User: The target is a Thermococcaceae protein annotated as ribosomal protein S16.

Its sequence: MGVEEVKVVEVRNLRKSLGGREVLRGVNLEVERGEIHGFLGPNGAGKTTTLRNLLGLLRPDAGEVRVFGREPSRDMFRRVGVMFEYEVLNPDWTVIENLLFCSYARGLGEAEAREALERVGFGREHWDKKFKELSKGMKRRVSLASALVHDPELLILDEPTSGLDPTARIEIRTLLLKLKEDGKTVLFSSHDLAEVQKVADRVTVIAGGVTRAVFKVAEVEDLEEAYVEAVGVRT

The starting 74-residue minibinder: MDKNFEELLEKLYKLIKKANEVKKTDPEKFKKYLPEIDDLIEQLEKEAKKVSSENKEYYEVKLINIYFEFVLLQ

This is the structural model for those sequences.
Amino acid sequence: MGVEEVKVVEVRNLRKSLGGREVLRGVNLEVERGEIHGFLGPNGAGKTTTLRNLLGLLRPDAGEVRVFGREPSRDMFRRVGVMFEYEVLNPDWTVIENLLFCSYARGLGEAEAREALERVGFGREHWDKKFKELSKGMKRRVSLASALVHDPELLILDEPTSGLDPTARIEIRTLLLKLKEDGKTVLFSSHDLAEVQKVADRVTVIAGGVTRAVFKVAEVEDLEEAYVEAVGVRT
Amino acid sequence: MDKNFEELLEKLYKLIKKANEVKKTDPEKFKKYLPEIDDLIEQLEKEAKKVSSENKEYYEVKLINIYFEFVLLQ
């Protein structure tokens, strides 16, 4: 029975070993359509490994992973935009050349590349600059534009505000809020509680390869206390 | 860093630009570009395997991004 999913991402009891070491030991994650969902935990908790399973780059050892109600497949990227923690755009190409490559690779045209840059508010005076000449915040904004070229329904963002100064963090968060306002679903990883609290509707906490808690941000008065309790209590 | 990989990327960019120029007006000509695009992607895969261990993850992530971007072209 086909159901229009309220949940666009479903991870159930995900387990995964890498190099003989069990990295994921029971991860649960559910992302509802139209929300901004924070996947929060310390570095090394299994966030990137979980996202790679969602992207079909890794196969679960046990448990289930579903995106739009199906196991991950290459086809889902028609509906999914991805921003990696590593900057994958070509440093020696201009901003517009990078966006044109992303657009053409998806069978789209110059208009979509330009619209993506305008959507993230990236000034036209910078389009002919080489990517490597940009500040870290500017690079992040261009990378987000590249994830948006094909107008996806779901964005999966790995550490989208990490390493940025406060002004650049505000700018990225404002873009995430605008994407939600436009009807998009956003899943982002972070190790920074304050960043998650400022933008997420719901938070899933992971530590030691295990889901520890799920919060609706609006329902928690002291998210820091709740986070510390979820991460720090282990018997 | 790996100049061969970067040269192949430049060739790939020029090729998809040419393919895109005819996609709507001459679909049969567009389809003839697809094998050439696939060949360049294979060459990129081979070059990525040659890179030193310190750059391996960077090029692996670039390849993953390329694979996912070309979903709509096919």

What is the site like?

Model: The binder's first and third helices cover aromatic and aliphatic target residues, including Phe77, Phe84, Val88, Trp93, Phe101 and Tyr104, bordered by arginines. All structures and binding effects here, however plausible, are computed rather than measured.

User: Binder Phe68 rests against target Leu57 and Phe77. Does Phe68→Val make this a better binder?

Model: No, it is predicted to be a worse one. No reliable bound structure emerges, but valine may be too short to reach this hydrophobic patch.

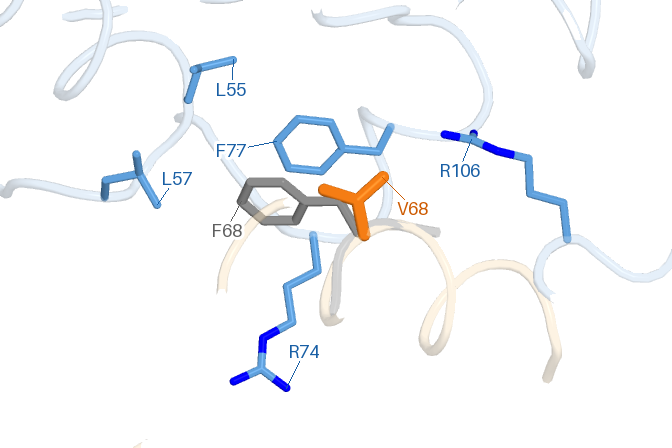
Phe68→Val, with the old side chain gray, the new one orange, and target Leu55, Leu57, Arg74, Phe77 and Arg106 blue. Only one of the repeated predictions is pictured each time, with dashes for its possible hydrogen bonds; only those that persist from model to model count as bonds in the text.

User: What's the binding verdict on Phe70→Tyr, where the original ring touches target Ala105?

Model: Unfavorable: weaker predicted binding. The binder's placement is uncertain; perhaps the added hydroxyl is poorly accommodated in these nonpolar surroundings.

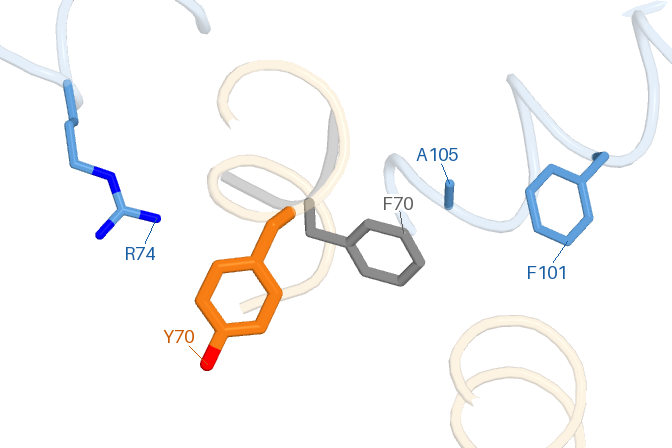
Phe70→Tyr beside target Arg74, Phe101 and Ala105.

User: Binder Tyr58 grazes target Glu87, Leu89 and Pro91, and binder Lys62 meets target Val88. Binder Val71 touches target Arg74, its backbone hydrogen-bonding to target Arg78. Would Tyr58→Val + Lys62→Thr + Val71→Glu be a step backward?

Model: Yes, predicted binding worsens sharply. There is no dependable model of the complex, and the blame cannot be divided among the changes.

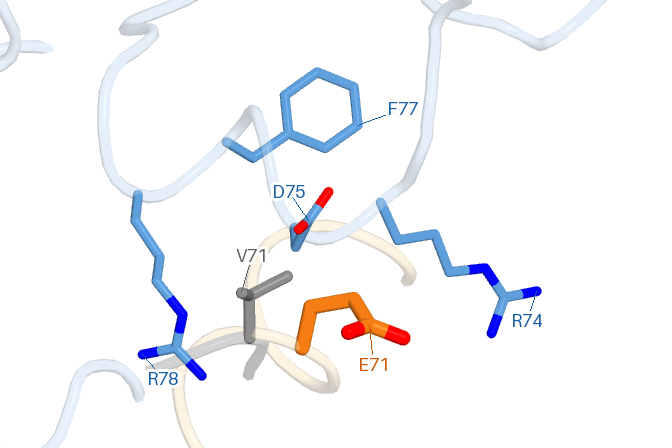
Val71→Glu with target Arg74, Asp75, Phe77 and Arg78.

User: Is binding preserved with Tyr58→Thr alone, given how lightly the tyrosine touches that target loop?

Model: No, it's greatly reduced in the prediction, with no convincing binding arrangement. The tyrosine's sparse contacts don't explain so large a loss.

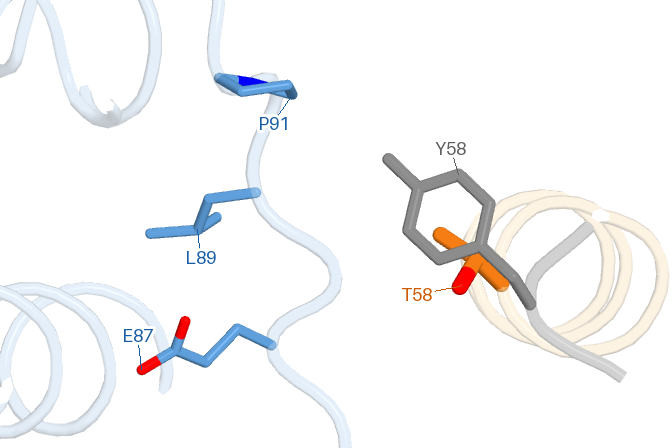
Tyr58→Thr, overlaid on the template's pose, near target Glu87, Leu89 and Pro91.

User: Does Lys62→Met, replacing the lysine against target Val88, make a better binder?

Model: No, the prediction is a far worse one, without a settled position on the target. Methionine is similarly long and flexible, so a slender nonpolar chain alone seems insufficient here.

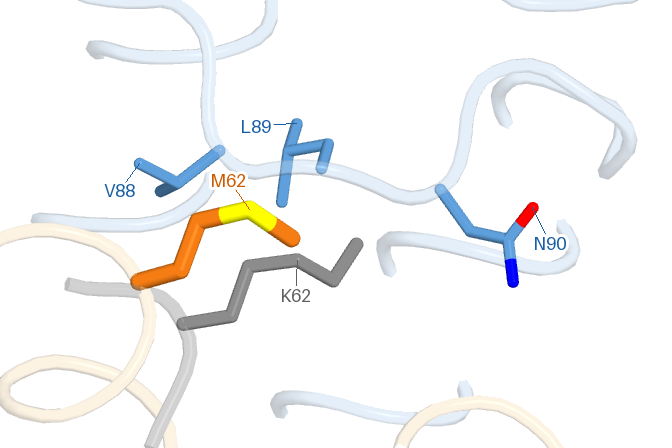
Lys62→Met beside target Val88, Leu89 and Asn90.

User: What's the verdict on Phe70→His, again at the contact with target Ala105?

Model: Unfavorable: binding is expected to weaken. The new contacts are uncertain, but histidine and tyrosine both add polarity, suggesting that this position prefers a nonpolar ring.

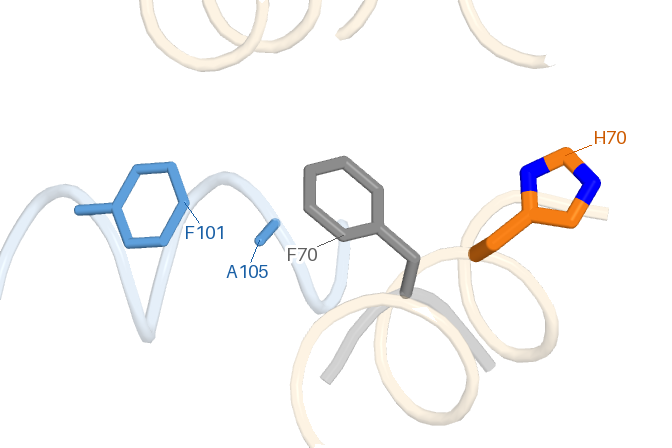
Phe70→His with target Phe101 and Ala105.

User: Binder Lys23 hydrogen-bonds to the target's Gly107 backbone, binder Lys62 meets target Val88, and binder Ile64 lies against target Leu57 and Phe84. Would Lys23→Arg + Lys62→Leu + Ile64→Val be a step backward?

Model: Yes, computed binding falls steeply. No trustworthy structure results. Shortening Ile64 could loosen hydrophobic packing, though either lysine replacement might also be responsible.

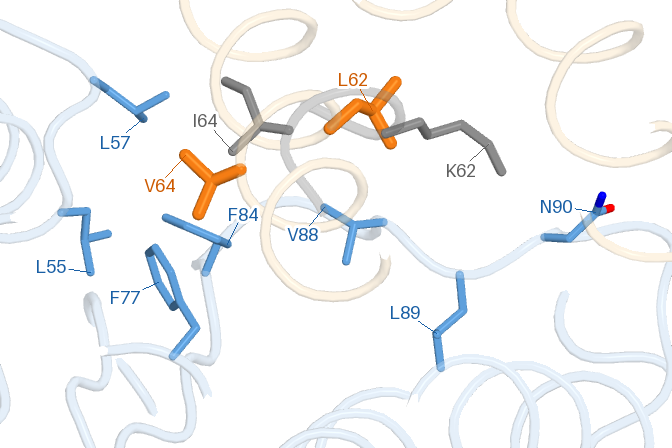
Ile64→Val + Lys62→Leu among target Leu55, Leu57, Phe77, Phe84, Val88, Leu89 and Asn90.

User: Binder Tyr13 sits among target Trp93, Glu97, Phe101 and Tyr104. Is binding preserved in the Tyr13→Phe variant?

Model: Preserved and greatly improved, by prediction, so this becomes the template for further changes. Phenylalanine keeps those neighbors and adds target Leu100, while binder Phe68 gains target Val82. Removing the hydroxyl probably lets the ring settle into a largely hydrophobic pocket without the cost of burying a polar group.

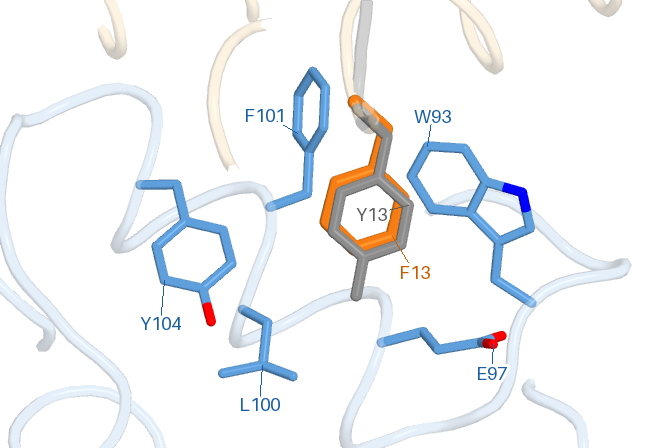
Tyr13→Phe among target Trp93, Glu97, Leu100, Phe101 and Tyr104.

User: In this template, binder Asn65 touches target Phe84 and Val88. Does Asn65→Lys make a better binder?

Model: Yes, it is predicted to, and the change is carried forward. Lysine retains target Val88 and hydrogen-bonds to target Ser146; the binder's Phe70 backbone also gains a hydrogen bond to target Arg74. Lysine's length plausibly lets it cross a nonpolar surface to reach a polar partner.

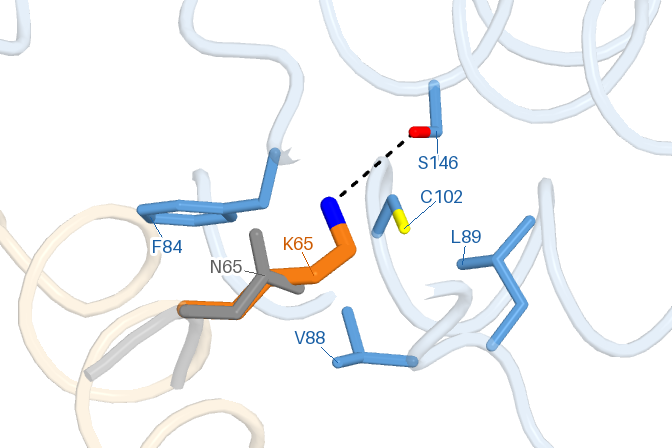
Asn65→Lys with target Phe84, Val88, Leu89, Cys102 and Ser146.

User: Binder Lys17 leans on target Tyr104. Binder Lys62 and Lys65 both touch target Val88, hydrogen-bonding to its backbone and to target Ser146, respectively. What's the verdict on Lys17→Trp + Lys62→Leu + Lys65→Ile?

Model: Unfavorable: much weaker predicted binding, with no reliable placement. Leucine and isoleucine side chains cannot make those hydrogen bonds, which may contribute.

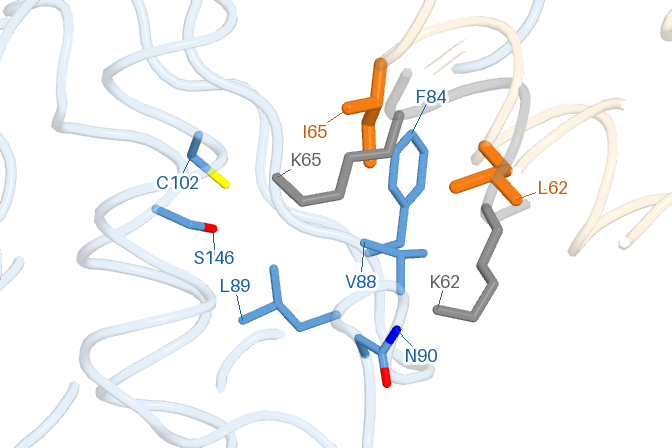
Lys65→Ile + Lys62→Leu near target Phe84, Val88, Leu89, Asn90, Cys102 and Ser146.

User: Binder Glu6 hydrogen-bonds to target Asn90; binder Phe68 contacts target Leu55, Leu57, Phe77, Val82 and Phe84; binder Glu69 touches target Cys102. Would Glu6→Asp + Phe68→Met + Glu69→Phe be a step backward?

Model: Yes, modelled binding worsens greatly. Asp6 lies near target Asp92, Met68 loses the target leucines, and Phe69 meets target Phe101, Cys102, Ala105 and Arg106. Binder Glu57 gains a salt bridge to target Arg52, but binder Phe70 loses its hydrogen bond to target Arg74 and its contact with target Phe101. Repulsion between the aspartates and crowding by the new ring are both possible causes.

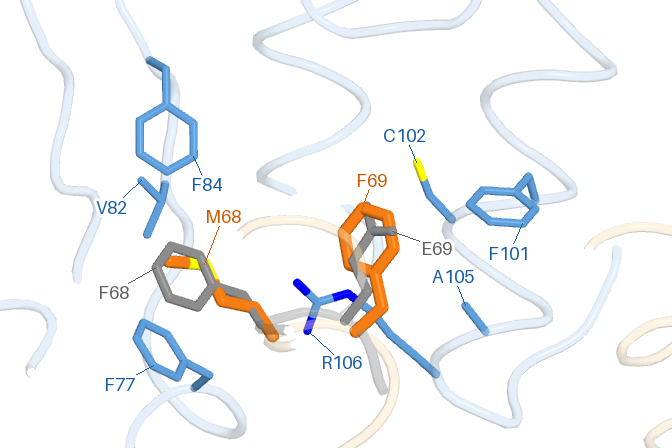
Phe68→Met + Glu69→Phe with target Phe77, Val82, Phe84, Phe101, Cys102, Ala105 and Arg106.

User: Is binding preserved with Glu69→Met, replacing only the glutamate against target Cys102?

Model: No, predicted binding is reduced, although methionine reaches target Phe101, Cys102, Ala105 and Arg106. Broader contact may not compensate for removing a negative charge near that arginine.

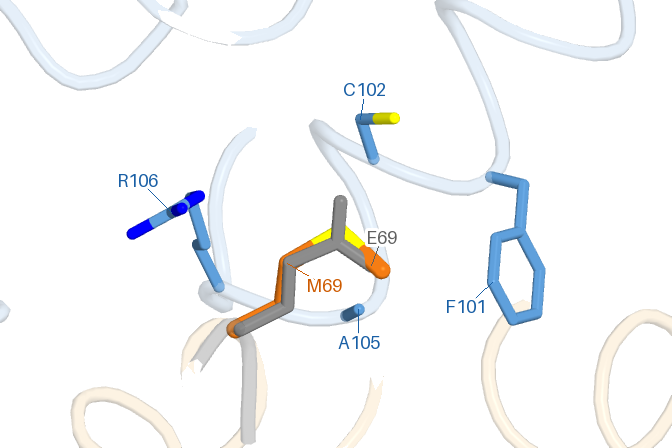
Glu69→Met beside target Phe101, Cys102, Ala105 and Arg106.

User: Binder Asn20 touches target Tyr104 and Gly107, hydrogen-bonding to the former's backbone. Binder Tyr58 and Lys62 lie against target Val88, the lysine bonding to its backbone. Does Asn20→Val + Tyr58→Glu + Lys62→Gln make a better binder?

Model: No, a far worse one, by prediction. Val20 keeps its neighbors without the hydrogen bond, Glu58 has no lasting target contact, and Gln62 only brushes target Val88. Binder Lys23 and Phe70 also lose their hydrogen bonds. Together these losses probably outweigh new contacts from binder Glu57, Glu69 and Leu72 to target Arg52, Arg106 and His150, respectively.

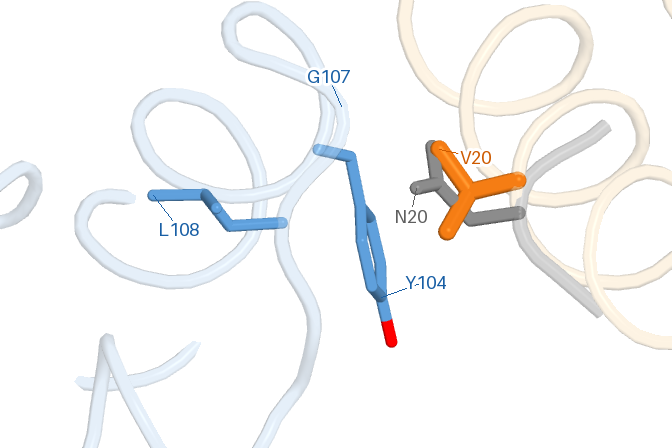
Asn20→Val with target Tyr104, Gly107 and Leu108.

User: Binder Phe13 occupies the pocket around target Phe101, binder Ile16 touches target Phe101, Tyr104 and Ala105, and binder Lys23 bonds to the target's Gly107 backbone. What's the verdict on Phe13→Val + Ile16→Met + Lys23→Leu?

Model: Unfavorable: far weaker computed binding, and no credible bound arrangement. Valine probably underfills the pocket, though its effect isn't isolated.

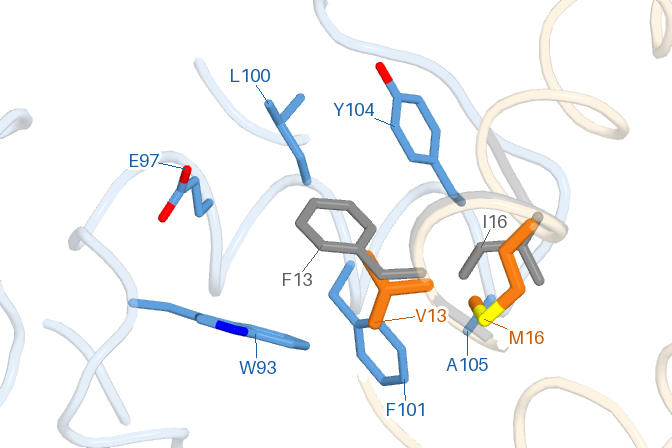
Phe13→Val + Ile16→Met, overlaid on the template's pose, with target Trp93, Glu97, Leu100, Phe101, Tyr104 and Ala105.

User: Binder Glu6 and Lys62 hydrogen-bond to target Asn90 and Val88, respectively, and binder Phe68 covers the patch around target Phe77. Would Glu6→Phe + Lys62→Trp + Phe68→Met be a step backward?

Model: No, a predicted step forward, making this the template. Phe6 rests on target Asn90 and Pro91, Trp62 spans target Val88, Leu89 and Asn90, and Met68 retains target Phe77, Val82 and Phe84. Binder Glu57 gains a salt bridge to target Arg52, and binder Lys65 shifts its hydrogen bond from target Ser146 to the Val88 backbone, while binder Leu9 loses target Phe101. Broad rings covering the loop may explain the gain, but no single change can be credited.

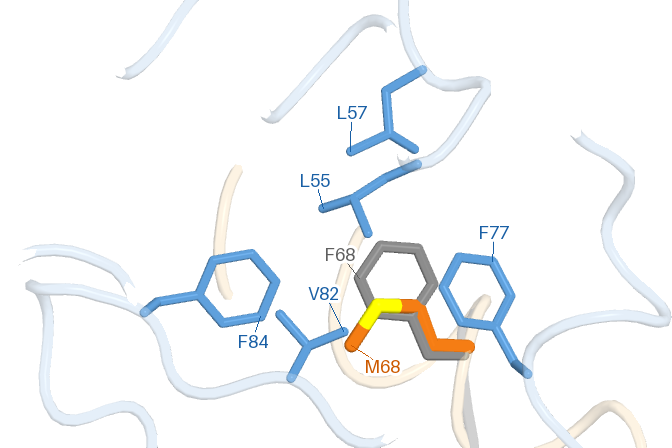
Phe68→Met among target Leu55, Leu57, Phe77, Val82 and Phe84.

User: Which design is best overall, and what does this target want?

Model: The best carries Glu6→Phe + Tyr13→Phe + Lys62→Trp + Asn65→Lys + Phe68→Met. Its interface is confidently modelled, and its predicted binding is far better than the starting design's.

Its sequence: MDKNFFELLEKLFKLIKKANEVKKTDPEKFKKYLPEIDDLIEQLEKEAKKVSSENKEYYEVWLIKIYMEFVLLQ

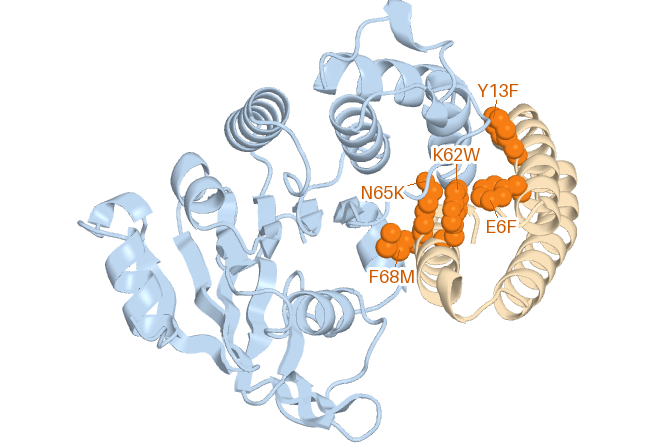
The final complex, with the target pale blue, the binder pale orange and the changed side chains as orange spheres.

On the binder's first helix, the predictions favor nonpolar side chains at 9, 12, 13 and 16 against target Trp93, Phe101 and Tyr104, with the clearest evidence for phenylalanine at 13. On the third helix, they favor hydrophobic residues at 61, 64 and 68 around target Phe84, a long hydrogen-bond donor at 65, and glutamates at 57 and 69, which form salt bridges with target Arg52 and Arg106. Aromatic rings at binder positions 6 and 62 appear to suit the target's Val88–Pro91 loop, though they are supported only jointly with methionine at 68.

The predictions argue against valine at binder position 68, more polar rings at 70, methionine at 62 or 69, and threonine in place of Tyr58, however lightly that tyrosine first appears to touch the target.